# Reading an antibody interface with FdhE, edit by edit

The target was FdhE, a formate dehydrogenase accessory protein from Bacillaceae, and the binder was an antibody Fv.

Target sequence: MYPGAGCPACGEPVRLATLEEDGKKVIHCTRCLAQWNAKRLECAHCGNDDHKTILFLTIDGDAVSQIQVCEVCHGYIKIMDTRQYIEKPSAALLDVHSIHLDYVAQDNGYLAAAEKNDLH

Starting design: VH: EVQLLESGGGLVQPGGSLRLSCAASGFTFSNSNMSWVRQAPGKGLEWVSSILAIEDNTYYADSVKGRFTISRDNSKNTLYLQMNSLRAEDTAVYYCAREYENKGGGLIREFVWGQGTTVTVSS VL: QAVLTQPASLSASPGASASLTCTLRSGLSVGSYFIYWYQQKPGSPPQYLLRYYSDSRKQQGSGVPSRFSGSKDASANAGILLISGLQSEDEADYYCMILHNDDEVFGGGTKLTVL

The site included a polar loop (Asp50 to Thr53), a hydrophobic strand (Leu55 to Leu57) and a patch around Glu71 and His74. Binder residues are marked VH or VL, and unmarked residues belong to FdhE. Numbering runs sequentially along each chain and follows no antibody scheme. All structures and binding effects here were computed, and none was measured.

## 1. VL p.Asp102Gly

VL Asp102, in CDR-L3, sat close to the like-charged Asp50. Replacing it with glycine ranked worse, so the starting design stayed. The variant could not be placed reliably on the target, which left no contacts to explain the result.

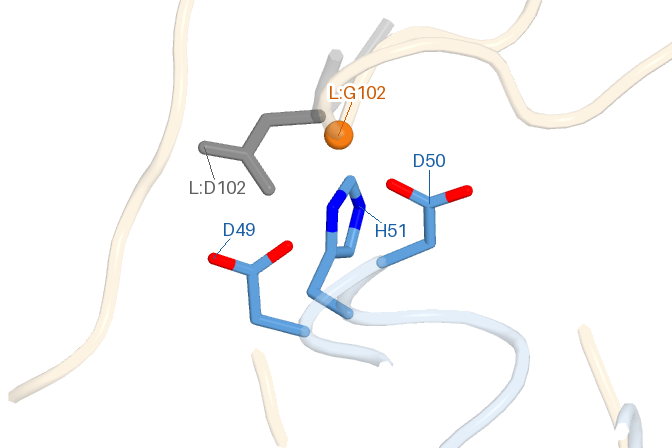
VL p.Asp102Gly overlaid on the earlier design's pose near Asp49, Asp50 and His51, with the old side chain gray, the new residue orange and target residues blue. Only one of the repeated predictions is pictured each time, with dashes for its possible hydrogen bonds; only those that persist from model to model count as bonds in the text.

## 2. VL p.Leu99Gly

In the same loop, VL Leu99 rested against Lys52. Glycine was predicted to be advantageous and was carried forward. It only grazed Asp50 and Lys52. VL Asp102 no longer lay close to Asp50, and VH Ile54 lost its contact with Leu41. Leucine may have fitted this spot poorly, so that removing it let the loop settle.

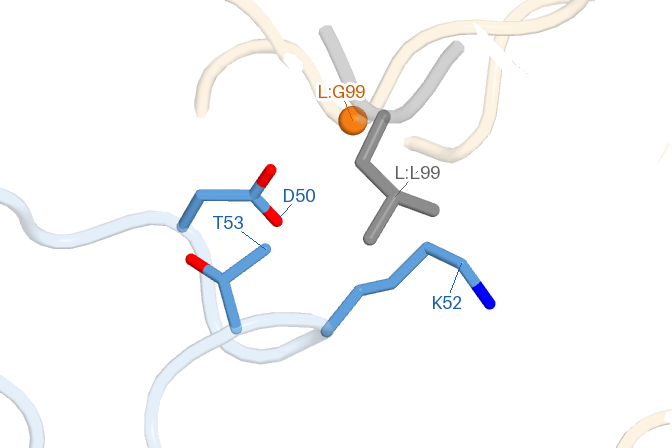
VL p.Leu99Gly beside Asp50, Lys52 and Thr53.

## 3. VL p.Phe34Tyr + VL p.Asp103Ala

VL Phe34, in CDR-L1, lay against Thr53, Glu71 and Val72, while VL Asp103, in CDR-L3, had no lasting target contact. The pair was expected to enhance affinity, and both edits joined the best design so far.

Tyrosine kept the ring's contacts and added a hydrogen bond to the Glu71 backbone, whereas alanine stayed off the target. The new bond may have helped, but so might removing a negative charge from the loop facing Asp50. Neither edit was tested alone.

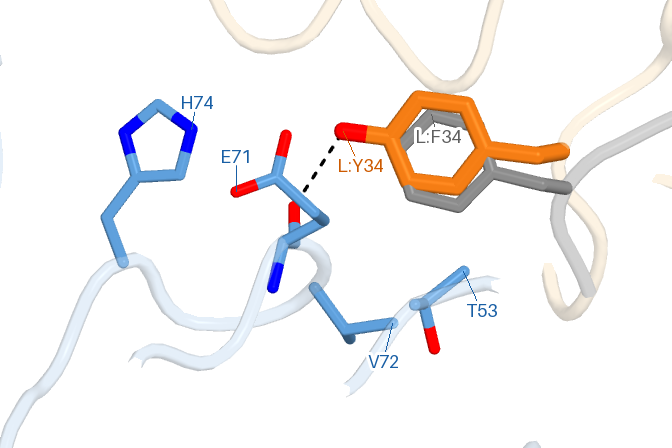
VL p.Phe34Tyr with Thr53, Glu71, Val72 and His74.

## 4. VH p.Gly106Lys

VH Gly106, in CDR-H3, made only glancing contact with Leu57 and Asn108. Lysine ranked about the same and was not kept. It touched those residues just as lightly, suggesting that its long side chain found no partner. Nearby, the VH Leu107 backbone gained a hydrogen bond to Asn108, while VH Asn102 lost one to the Phe56 backbone.

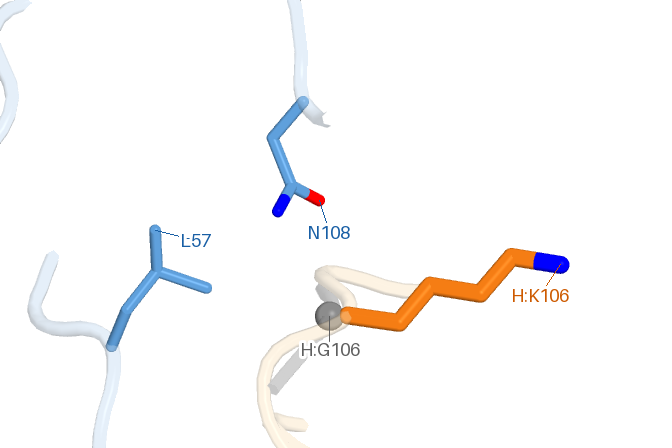
VH p.Gly106Lys near Leu57 and Asn108.

## 5. VH p.Asn102Val

VH Asn102, in CDR-H3, hydrogen-bonded to the backbones of Phe56 and Thr58 and to the Thr58 side chain, and it leaned on Leu57 and Thr58. The valine variant was predicted to bind more weakly and was dropped.

Only the Leu57 contact survived, and VH Arg109 also lost its hydrogen bond to Tyr110. Even a hydrophobic strand can expose polar backbone groups, and valine's inability to bond with them through its side chain was the likely cost.

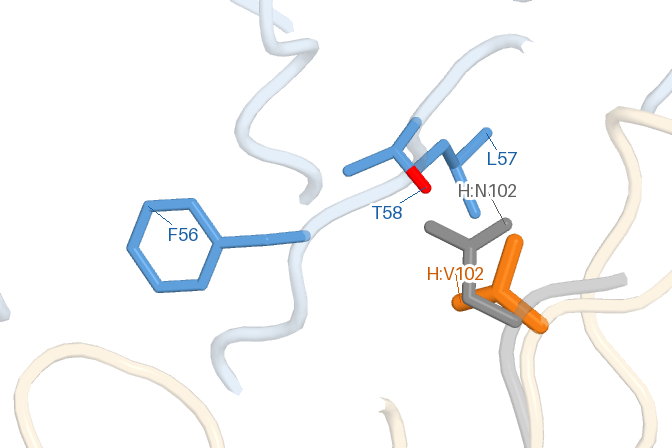
VH p.Asn102Val alongside Phe56, Leu57 and Thr58.

## 6. VH p.Leu107Glu

Further along CDR-H3, VH Leu107 nestled against Leu55 and Leu57. Glutamate was predicted to be damaging, so leucine stayed. The new residue held no stable contact with FdhE, probably because a carboxylate gains little by leaving water for a patch of leucines.

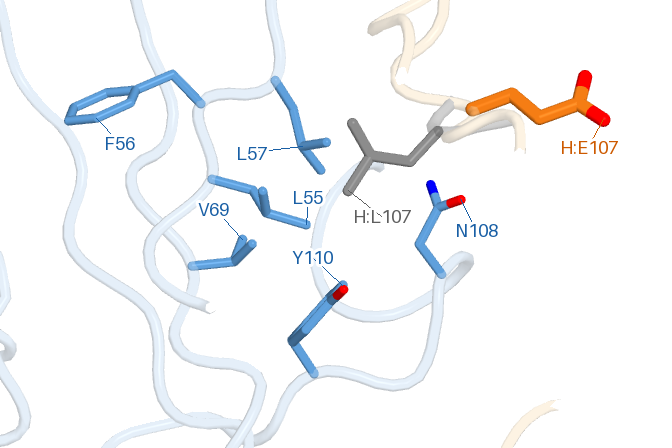
VH p.Leu107Glu with Leu55, Leu57, Val69, Asn108 and Tyr110.

## 7. VL p.Gly99Phe

VL Gly99, introduced in trial 2, now just brushed Asp50. With phenylalanine there, the Fv was predicted to bind more tightly and became the best design so far.

The ring lay against Lys52 and Thr53. Hydrogen bonds appeared from VH Ser50 to Lys52, VH Tyr59 to His51 and the VH Leu107 backbone to Asn108. In exchange, VH Leu52 left His51, and VH Asn102 and VL Tyr34 lost their bonds to the Phe56 and Glu71 backbones, respectively. Since glycine had outranked leucine, size alone was an unlikely explanation. A flat ring may have suited the lysine's aliphatic stem better than a branched side chain.

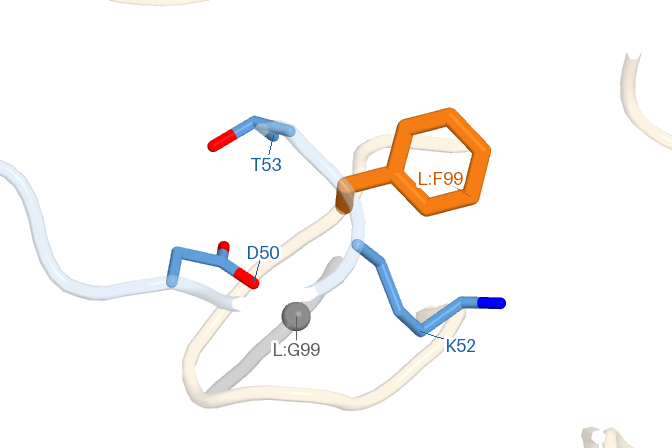
VL p.Gly99Phe beside Asp50, Lys52 and Thr53.

## 8. VH p.Gly106Lys

This edit recurred with VL Phe99 in place and VH Gly106 still skimming Leu57 and Asn108. It was predicted to be tolerated, without gain, and was not adopted. Contacts were essentially unchanged, again suggesting room for a side chain but little for lysine to engage.

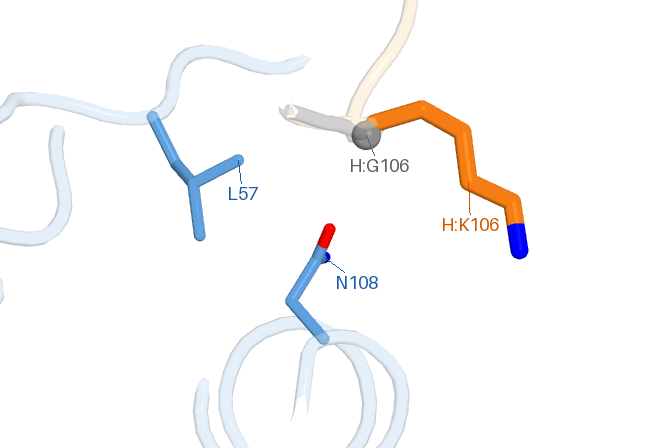
VH p.Gly106Lys with Leu57 and Asn108.

## 9. VL p.Asp102Gly

By now VL Asp102 touched His51, hydrogen-bonded to that residue's backbone and used its own backbone to bond to Asp50, despite their like charges. Glycine ranked level with it this time, and aspartate stayed.

The glycine backbone bonded to both Asp50 and His51. VH Trp47 met Lys52 and VH Leu52 met His51, but VH Tyr59, VH Leu107 and VL Tyr53 lost hydrogen bonds. These changes may have cancelled out. The contrast with trial 1 showed that an edit's predicted effect could depend on the surrounding sequence.

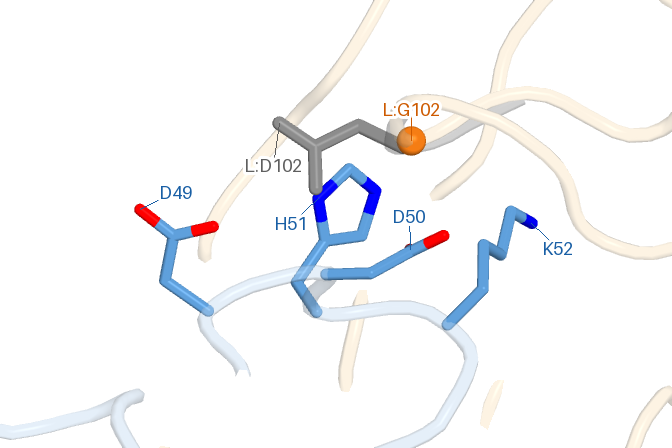
VL p.Asp102Gly next to Asp49, Asp50, His51 and Lys52.

## 10. VL p.Asp102Pro

The same VL Asp102, bonded to Asp50 and His51, was changed to proline. This ranked far worse and was discarded. Proline made only faint contact with His51 and Lys52. The bonds from VL His100 to Asp50 and VH Tyr59 to His51 vanished, although VH Leu52 regained His51. Unlike aspartate and glycine, proline has no backbone NH to donate, and its rigid ring probably disturbed the loop as well.

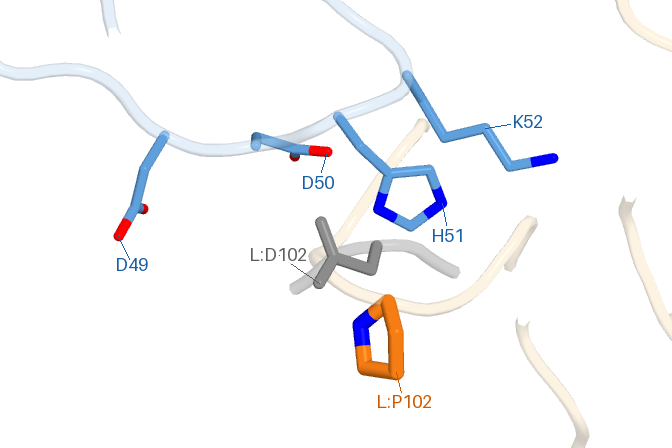
VL p.Asp102Pro next to Asp49, Asp50, His51 and Lys52.

## 11. VH p.Asn102Ser

At this stage VH Asn102 touched Leu57 and bonded to the backbone and side chain of Thr58. Serine was inferior by the score and was not kept. It preserved the Thr58 bonds and added one to the Phe56 backbone, but lost Leu57, while VL His100 lost its bond to Asp50. Taken with valine, this suggested that the position needed both packing and hydrogen bonding.

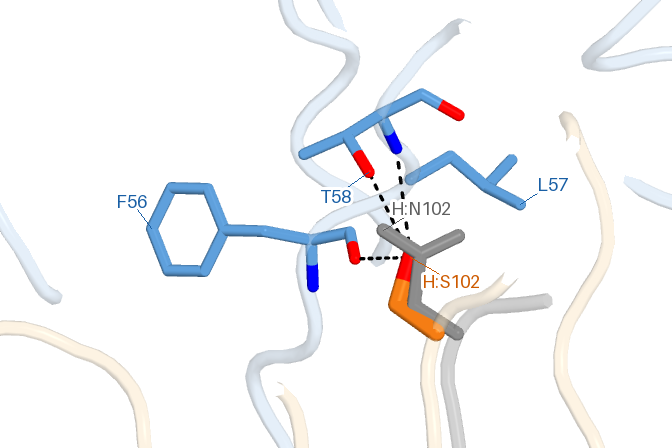
VH p.Asn102Ser alongside Phe56, Leu57 and Thr58.

## 12. VL p.Asn101Asp

VL Asn101, in CDR-L3, bonded to Asp50 through its backbone. Aspartate was expected to reduce affinity, so asparagine remained. The backbone bond persisted, and VH Asn102 even regained its bond to the Phe56 backbone. The contacts did not explain the decline, though extra negative charge near Asp50 was a plausible cause.

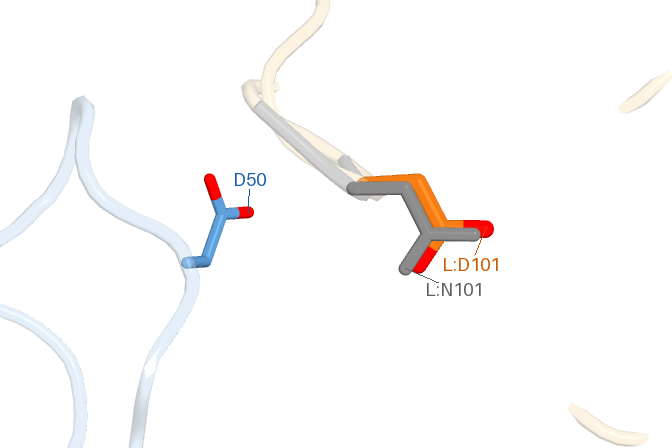
VL p.Asn101Asp near Asp50.

## 13. VH p.Ser50Thr

VH Ser50, in CDR-H2, hydrogen-bonded to Lys52. Threonine ranked worse and was set aside. It kept that bond and also pressed against the lysine. VL Asp102 gained a bond to His51, while VL His100 lost its bond to Asp50. The extra methyl group may have crowded Lys52 and shifted its neighbors.

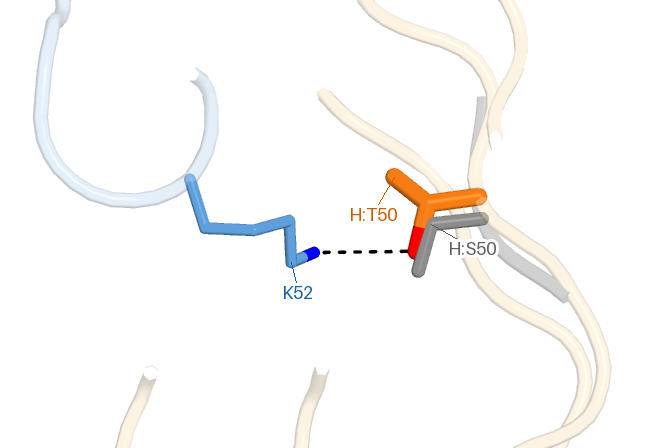
VH p.Ser50Thr beside Lys52.

## 14. VL p.Tyr34Asn

VL Tyr34 now lay against Glu71 and hydrogen-bonded to His74. Asparagine was predicted to be severely damaging, and tyrosine was retained. The shorter side chain scarcely reached Glu71, and the salt bridge from framework residue VL Arg51 to Glu71 disappeared, although VL Asp102 gained a bond to His51. The ring probably both covered this patch and supported the neighboring charge pair.

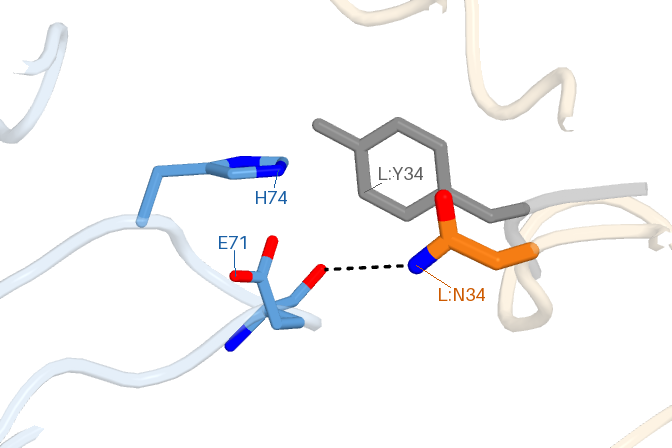
VL p.Tyr34Asn with Glu71 and His74.

## 15. VL p.Tyr53Gln + VL p.Arg57His

Both CDR-L2 residues touched His74, with VL Tyr53 also bonding to the Val72 backbone and VL Arg57 to the Gly109 backbone. The double variant was predicted to bind more weakly and was not carried forward.

Glutamine hydrogen-bonded to His74 and the new histidine rested against it, but neither bond to the target backbone remained. Elsewhere, VH Arg109 met Leu55 and VL His100 lost its Asp50 bond. The lost bonds may have mattered, but the two edits' effects could not be separated.

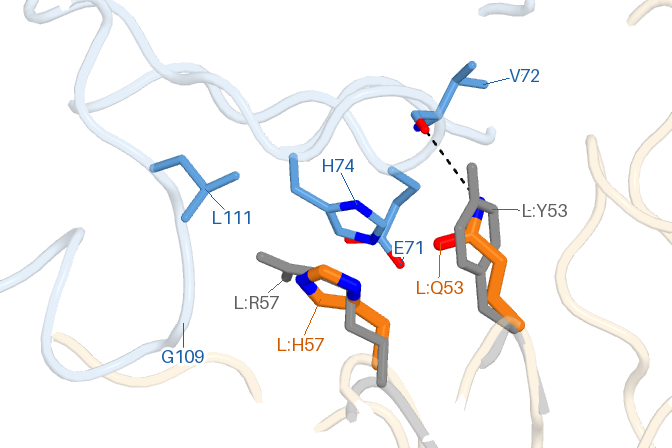
VL p.Tyr53Gln + VL p.Arg57His among Glu71, Val72, His74, Gly109 and Leu111.

## 16. VL p.Arg57Tyr + VL p.Asp102Gly

VL Arg57 contacted His74 and Gly109, while VL Asp102 engaged Asp50 and His51. Together the edits were expected to leave affinity about unchanged, and neither was kept.

Tyrosine reproduced arginine's contacts and added packing against Gly109, while the glycine backbone bonded to Asp50 and His51. VH Leu52 and VH Glu99 gained packing, but VH Tyr59, VH Leu107 and VL His100 lost hydrogen bonds. Because glycine alone had been neutral in trial 9, tyrosine seemed a workable substitute for arginine.

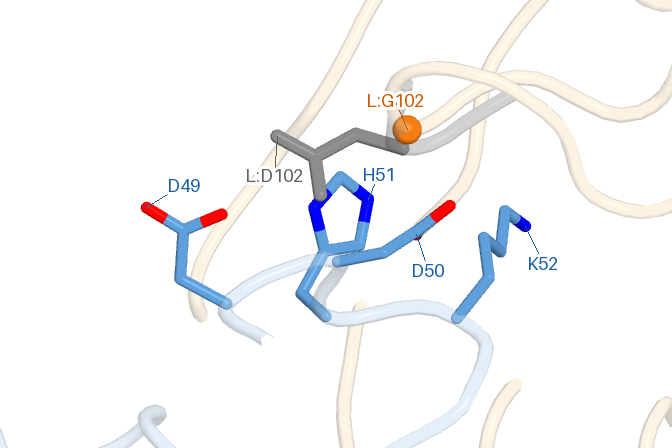
VL p.Asp102Gly with Asp49, Asp50, His51 and Lys52.

## The final design and what FdhE wants from a binder

The overall best was the design from trial 7, which ranked far better than the start and had a confidently predicted interface. Its net edits were VL p.Phe34Tyr + VL p.Leu99Phe + VL p.Asp103Ala.

Final design: VH: EVQLLESGGGLVQPGGSLRLSCAASGFTFSNSNMSWVRQAPGKGLEWVSSILAIEDNTYYADSVKGRFTISRDNSKNTLYLQMNSLRAEDTAVYYCAREYENKGGGLIREFVWGQGTTVTVSS VL: QAVLTQPASLSASPGASASLTCTLRSGLSVGSYYIYWYQQKPGSPPQYLLRYYSDSRKQQGSGVPSRFSGSKDASANAGILLISGLQSEDEADYYCMIFHNDAEVFGGGTKLTVL

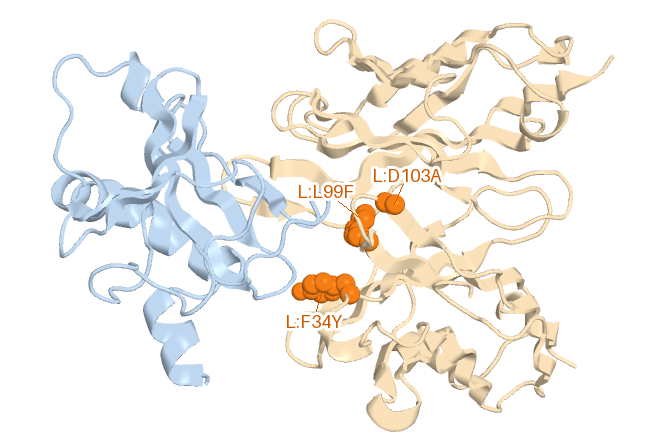
The whole final complex, with FdhE pale blue, the Fv pale orange and side chains that differ from the start as orange spheres.

Along the hydrophobic strand, the predictions favored a nonpolar VH Leu107 over Leu55 and Leu57, and an amide at VH Asn102 that could both pack and hydrogen-bond. Around Glu71 and His74, they favored aromatic VL Tyr34, with CDR-L2 side chains able to reach the Val72 and Gly109 backbones. At Lys52, they preferred the ring of VL Phe99 and the small hydroxyl side chain of VH Ser50, while the backbone of VL residues 100 to 102 held Asp50.

Salt bridges framed the modelled site, although none was edited directly. VH Glu99 and VL Glu104 paired with Lys52, VH Arg109 and VL Arg51 with Glu71, and VH Glu55 with Arg40.

The predictions most strongly disfavored proline at VL 102 and trading the ring at VL 34 for a short amide. They also argued against an acid at VH 107 or VL 101, a branched side chain at VH 50, and giving up either packing or hydrogen bonding at VH 102.